The site posed a problem of mixed chemistry: leucines and isoleucines lay among lysines and aspartates on a largely helical surface, so a binder had to cover hydrocarbon while accommodating charges of both signs. The target was a RelE/ParE family toxin from a type II toxin-antitoxin system of Fastidiosibacteraceae, possibly a single domain of it, and the binder was a nanobody. All structures and effects described here came from structure prediction and may not reflect real binding.

Target sequence: MRNYKIKKFASESKHISDADLKETLNYFASLDDLGKQRYSLGGSLYKLKVATDNKGKSGSSRTIIVFSDGVVCYWVHCFKKNEKENFTKRELVDFKKLSSILLSLSDSDVQTLIADKKLFEVI

Starting nanobody: QVQLVETGGGLVQPGGSLRLSCAASGFNFRLAIPGWARQVPGKGLEWVSYIILGNLTDYQDSVKGRFTISRDNAKSTVYLQMNSLKPEDTAVYYCATNDDILEFLYVMDSWGQGTQVTVSS

Predicted complex (target, then binder):
């Protein structure tokens, strides 16, 4: 499954390693449909907690992803638990528009965005 | 660098039509979000429409069903077809874009010089 982070996420998540992102995604992707749905924001958007360099998941960073099972994950937003509990309806509409954009990208579009440093592969 | 040049403005009677064009250069047009805004006399600048990737469109409520945005990626041009024009549509129309499709959150960082549209009897 392809795994990317957008430039804005990369700047927000300097405290999170790509290894931590991959570990979180692998766990999430292993869940059945009911298990994944618990994290859903609708429109292929999910809110995930990513454990950082500490030992526990409590106090971890919250992330928003665009996820197409077996195909691709895009990491789009990162924030701390104490910074934001709920998104406004407007913010969710905006993330759903971004989801539509990301899921419409061709492989060539993705490579262009990587070359332009607007998208980064999670390695 | 980034250039946006609007054409197609003018004087038209109520109920008439105009087609605005915006020729773009200096950025990757396909992976940008071109759109239109307008400066209405006595009011502030307001969004009209934008188009993403070719067919992901949005419109201000007051123009839905009357205005149609489209793009030609081969010509790096965005269009606004304006039908059933009303006196309230009188404004300077600006082409605008965000050149990073993934930083789409209502931030347009490049603007044209504008073209006047006047709807009057």

Residues were numbered sequentially along each chain, without an antibody scheme, and belong to the binder unless assigned to the target. Each design was made from, and compared with, the best so far, called the template.

The first design combined R30S in CDR1 with L53F in CDR2. R30 had formed a salt bridge with target D109, and L53 had rested against target I101 and S104. Owing to these mutations, the complex was predicted to weaken greatly, and they were discarded. No reliable binding pose emerged, leaving the lost charge and the bulkier ring both possible causes.

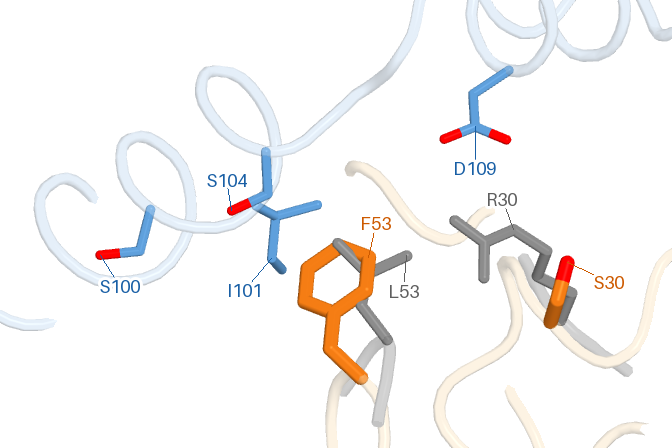
R30S and L53F with target S100, I101, S104 and D109; old side chains are gray, new ones orange and target residues blue. Each close-up shows one of several predicted models, with close polar atoms joined by dashes; the discussion ignores those that don't recur across predictions.

D100N and F104I both lay in CDR3, where D100 had leaned on target K118 and F104 had lacked a steady contact. Under this pair, predicted affinity went up, and the design became the template. N100 stayed against target K118, I104 met target D94, F95 and L98, and binder L102 gained target L98. The branched aliphatic chain probably fitted the helix better than the ring, although neither mutation was tested alone.

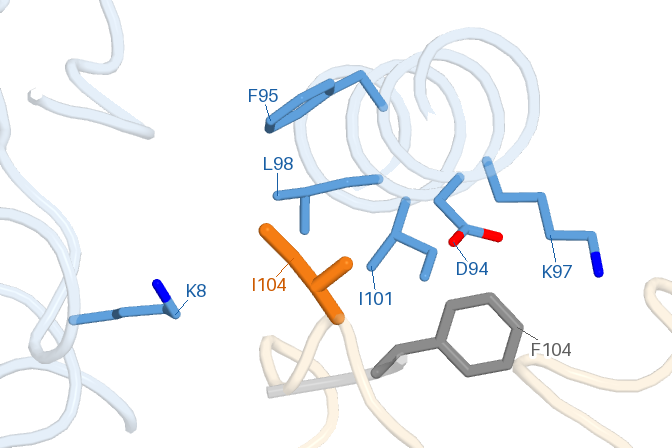
F104I with target D94, F95, K97 and L98.

R30T and L102I altered the bridge to target D109 and a leucine nestled among target I6, L98, L102 and L113. Carrying both, the binder was expected to attach less firmly, and the template stood. T30 made no steady contact, while I102 gave up target L98 and reached target K118 and L119. Either the missing bridge or the shifted packing could have been responsible.

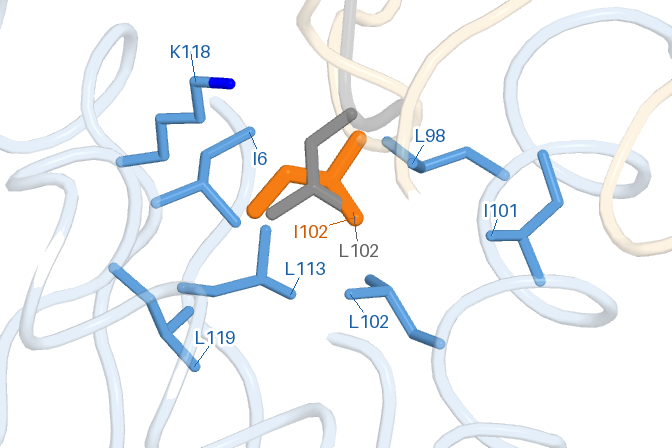
L102I with target I6, L98, L102, L113, K118 and L119.

N100D and I104D placed carboxylates where the template had touched target K118 and target D94, F95 and L98, respectively. Owing to these mutations, the modelled complex weakened, and neither was kept. D100 remained against target K118, but D104 disengaged and binder L102 lost target L98. New contacts, including a hydrogen bond from Y106 to target D94, did not compensate. An acid was presumably ill suited to a greasy patch bordered by another acid.

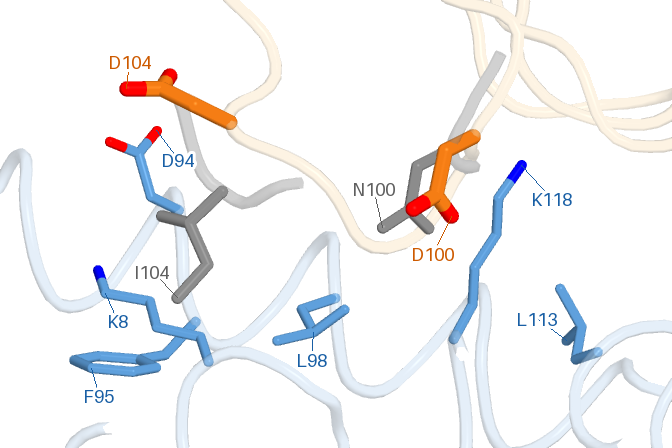
I104D and N100D with target D94, F95, L98 and K118.

L56I in CDR2 and I101P in CDR3 replaced residues lying against target K97 and target I101, respectively. Under these mutations, computed affinity held roughly steady, and the template was retained. I56 only grazed target S100, P101 lay against target L113, and L53 picked up target S104. The exchanged contacts may have been of similar worth.

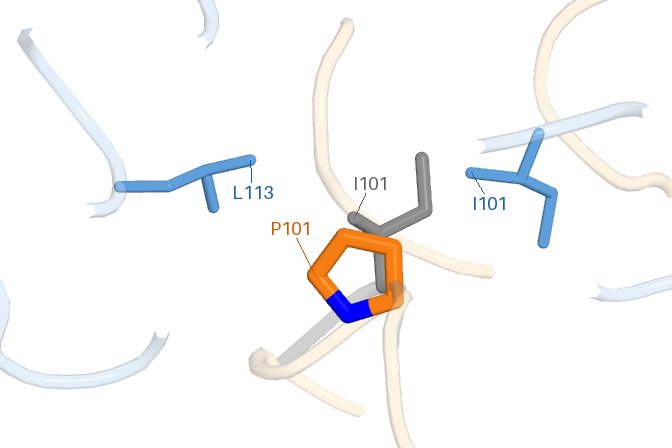
I101P with target I101 and L113.

N28Y and L102W enlarged a CDR1 residue that had brushed target T112 and the leucine in the target's hydrophobic cluster. Carrying them, the binder was predicted to attach far less firmly, and they were dropped. The model found no dependable pose. An indole may have been too large for the cluster, though an effect of the tyrosine could not be excluded.

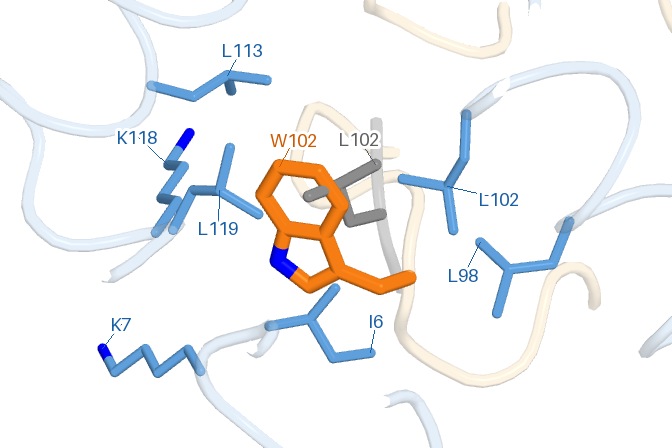
L102W with target I6, L98, L102 and L113.

L102I and I104V changed two CDR3 side chains that had shared target L98. Owing to this pair, the complex was expected to weaken, and the template was unchanged. V104 touched target K8, F95 and L98, while I102 again traded target L98 for target K118 and L119. The recurrence suggested that branching next to the backbone suited position 102 poorly.

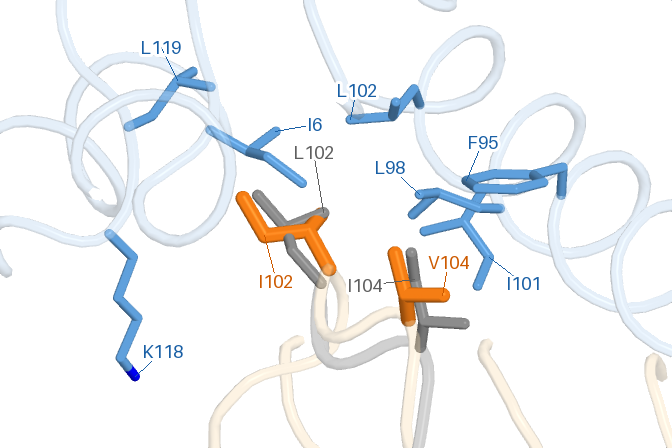
L102I and I104V with target I6, F95, L98, K118 and L119.

G54N changed a CDR2 glycine with no steady contact, and Y106G removed a CDR3 ring that had skimmed target K97 and I101. Under these mutations, predicted affinity went up, and both entered the template. Neither new residue engaged the target steadily; L105 gained target D94, and I104 lost target F95. These contacts did not explain the gain, which may have come from altered loop conformations.

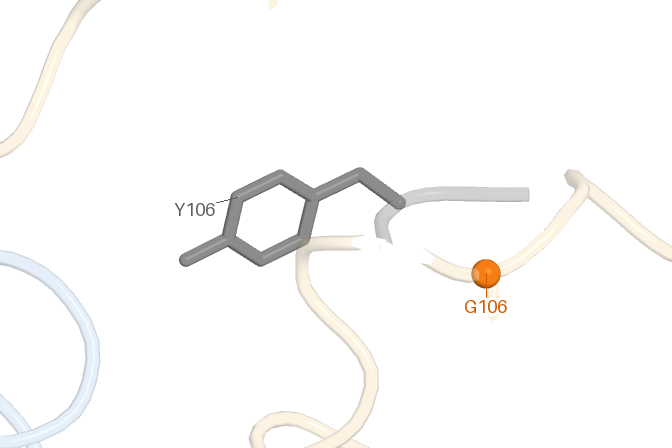
Y106G, with the old binder laid onto the new pose and no target residue close enough to be drawn.

Y50F removed a CDR2 hydroxyl that had hydrogen-bonded to target K97, and N100T replaced the asparagine against target K118. Carrying both, the modelled binder attached far less firmly, and the design was set aside. F50 scarcely reached target K97. T100 kept target K118, but D99 lost its backbone hydrogen bond to that lysine, binder L102 lost target L98, and I104 lost target D94. The spread of losses suggested a displaced CDR3, attributable to neither mutation alone.

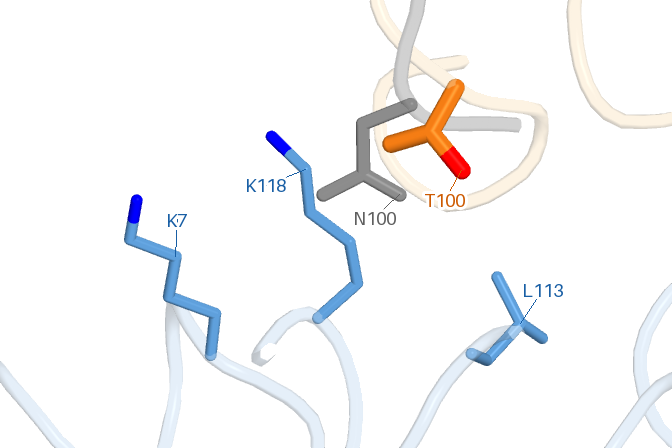
N100T with target K7, L113 and K118.

R30F and I104V replaced the arginine paired with target D109 and the isoleucine then lying on target D94, K97 and L98. With these mutations, the complex was predicted to stay about as stable as before, and the template remained. F30 made only glancing contact with target D109, while V104 covered target K97, L98 and I101. The salt bridge thus appeared dispensable here, and valine an adequate substitute.

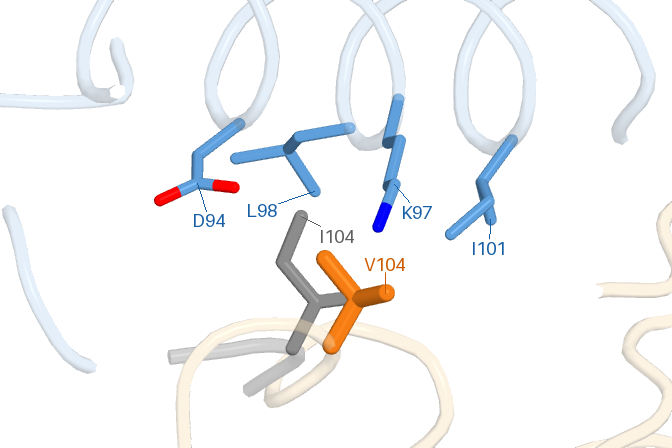
I104V with target D94, K97, L98 and I101.

L31V shortened a CDR1 leucine spanning target D109, T112 and L113, and I104Q put an amide in place of the isoleucine on target L98. Under this pair, computed affinity fell sharply, and neither was adopted. V31 lost target T112, Q104 made no steady contact, and L105 left target D94. Glutamine's disengagement echoed that of aspartate, suggesting that position 104 needed a nonpolar chain, although the shorter valine may also have contributed.

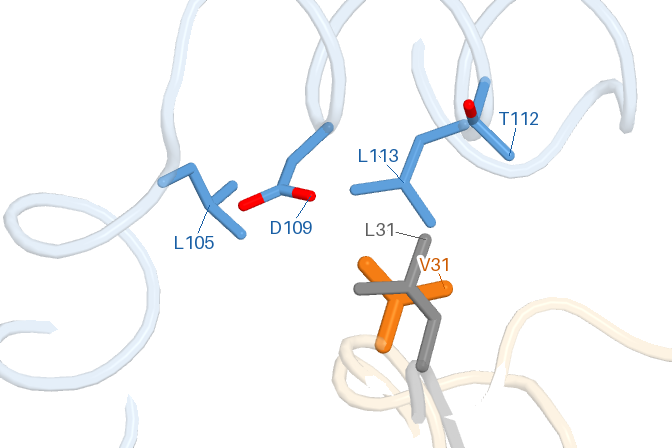
L31V with target L105, D109, T112 and L113.

I52Y in CDR2 was paired with I101P. Both isoleucines had touched target I101, and the CDR3 one also target L113. Carrying these mutations, the binder was expected to attach more firmly, and it became the template. Y52 lay on target I101 and P101 on target L113. N54 now hydrogen-bonded to target S100 and touched target I101, and T57 made a backbone hydrogen bond with target K97, while Y50 lost its bond to that lysine and L31 left target L113. Since I101P had appeared in an earlier neutral design, the tyrosine may have reseated CDR2, but it was not isolated.

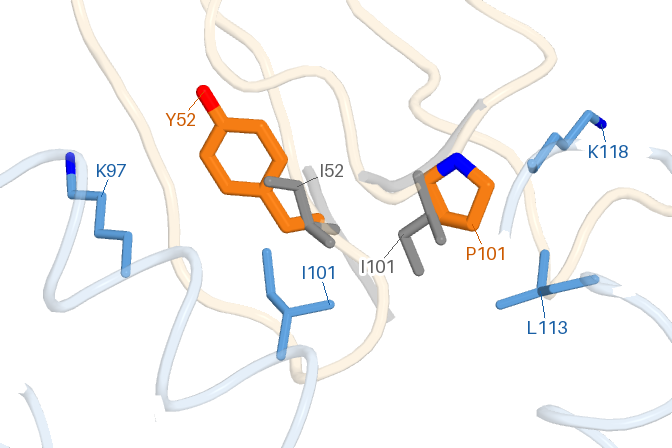
I52Y and I101P with target K97, I101 and L113.

N100Y and L102D replaced the asparagine beside target K118 and the leucine among target I6, L98 and L102. Owing to these mutations, the modelled complex weakened severely, and they were rejected. No credible pose was obtained. Burying a carboxylate among aliphatic chains was a likely cost, with the bulky tyrosine possibly adding to it.

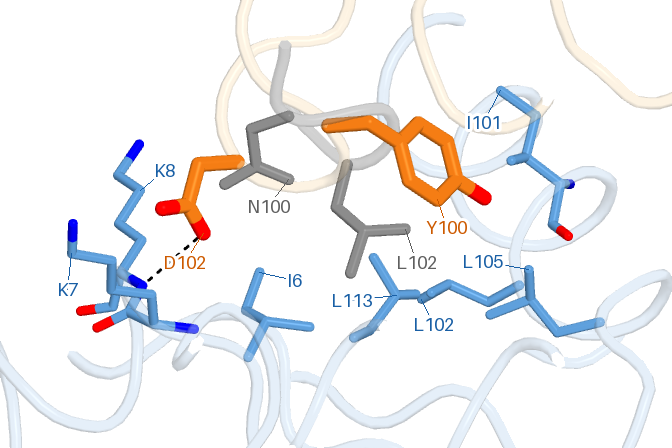
L102D and N100Y with target I6, K7, L102 and L113.

I33T and P34L changed two CDR1 residues without steady target contacts. Under them, predicted affinity was essentially unchanged, and the template was kept. Both positions stayed out of contact. T57 lost its backbone bond to target K97, but D58 no longer sat close to the like charge of target D94, and these effects may have offset each other.

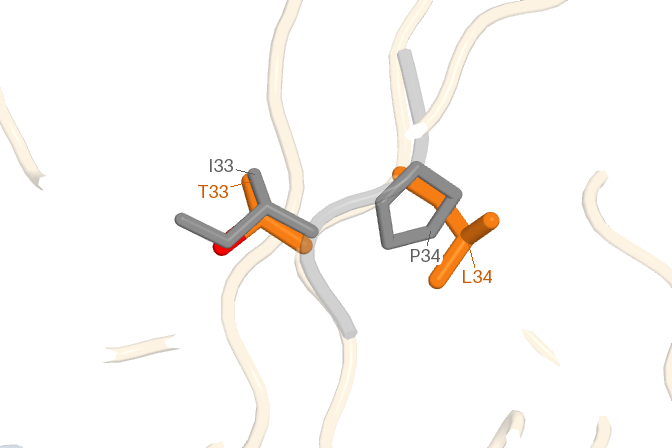
I33T and P34L, with no target residue close enough to be drawn.

D99W and L102W replaced an aspartate holding target K118 by a salt bridge and a backbone hydrogen bond, together with the leucine in the hydrophobic cluster. Carrying both tryptophans, the binder was predicted to attach far less firmly, and the template stood. W99 had no steady partner, W102 retained only target L98, and N100, P101 and I104 each lost contact with a target residue. The large rings probably kept CDR3 from seating.

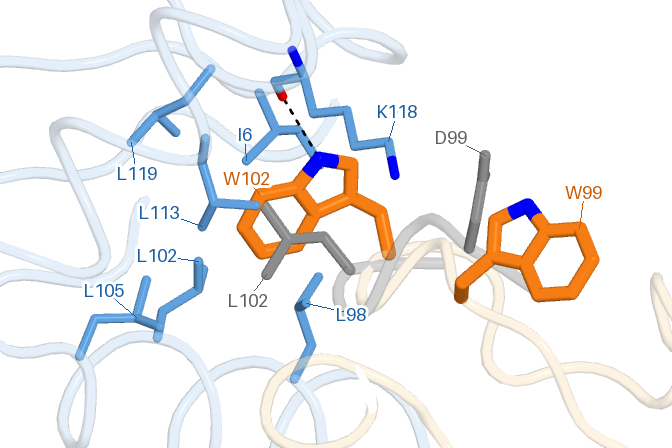
D99W and L102W with target I6, L98, L102 and K118.

Y52T and N100D altered the residues resting on target I101 and K118, respectively. Owing to this pair, the computed complex weakened, and neither was carried forward. Both contacts persisted, and Y50 regained its hydrogen bond to target K97, so the contacts offered no clear explanation. Threonine may have covered the target's isoleucine less fully, though aspartate at position 100 had also featured in an earlier decline.

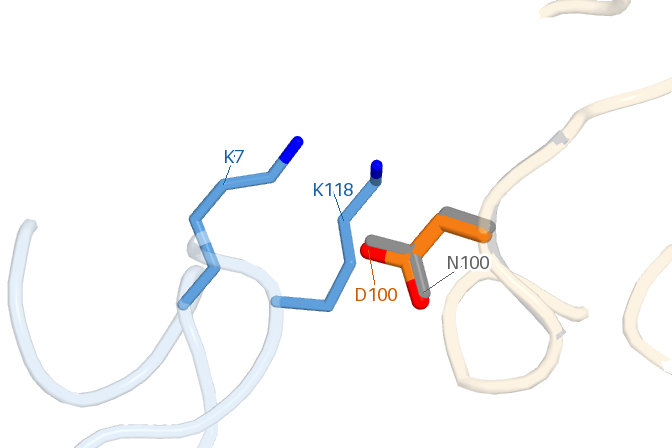
N100D with target K7 and K118.

N55G changed a CDR2 residue with no steady contact, and L105T a CDR3 leucine at the fringe of target D94. Under these mutations, expected affinity held about level, and the template was retained. Neither new residue engaged the target; Y52 gained target K97 as T57 lost its backbone bond there. Both positions appeared peripheral.

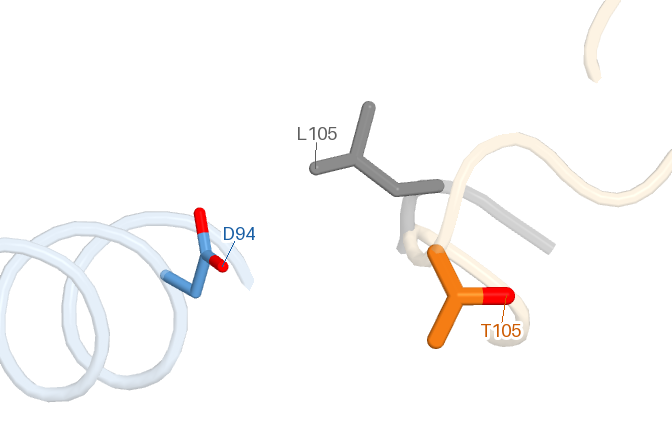
L105T with target D94.

The best design overall carried I52Y, G54N, D100N, I101P, F104I and Y106G. It had a confidently modelled interface and was predicted to bind far better than the starting nanobody.

Final nanobody: QVQLVETGGGLVQPGGSLRLSCAASGFNFRLAIPGWARQVPGKGLEWVSYIYLNNLTDYQDSVKGRFTISRDNAKSTVYLQMNSLKPEDTAVYYCATNDNPLEILGVMDSWGQGTQVTVSS

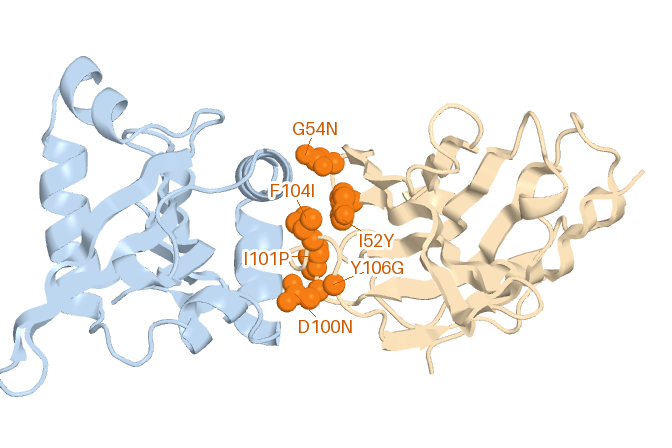
The whole final complex, with the target pale blue, the binder pale orange and side chains that differ from the start as orange spheres.

The predictions favored an aliphatic CDR3 core: leucine at binder position 102 against target I6, L98 and L102, and isoleucine or valine at 104 against target L98. Beside it, they favored D99 and N100 at target K118, with P101 accommodated on target L113. In CDR2, the preferred arrangement placed Y52 and L53 on target I101, N54 hydrogen-bonded to target S100, and D58 paired with target K97. In CDR1, L31 covered target D109 and T112, while the R30 salt bridge seemed replaceable, at least by phenylalanine.

Because mutations came in pairs, individual preferences remained inferences. The predictions disfavored designs with isoleucine, tryptophan or aspartate at position 102, polar or acidic chains at 104, or tryptophan at 99, as well as every design that replaced N100. Positions 33, 34, 55 and 105 tolerated the changes tried.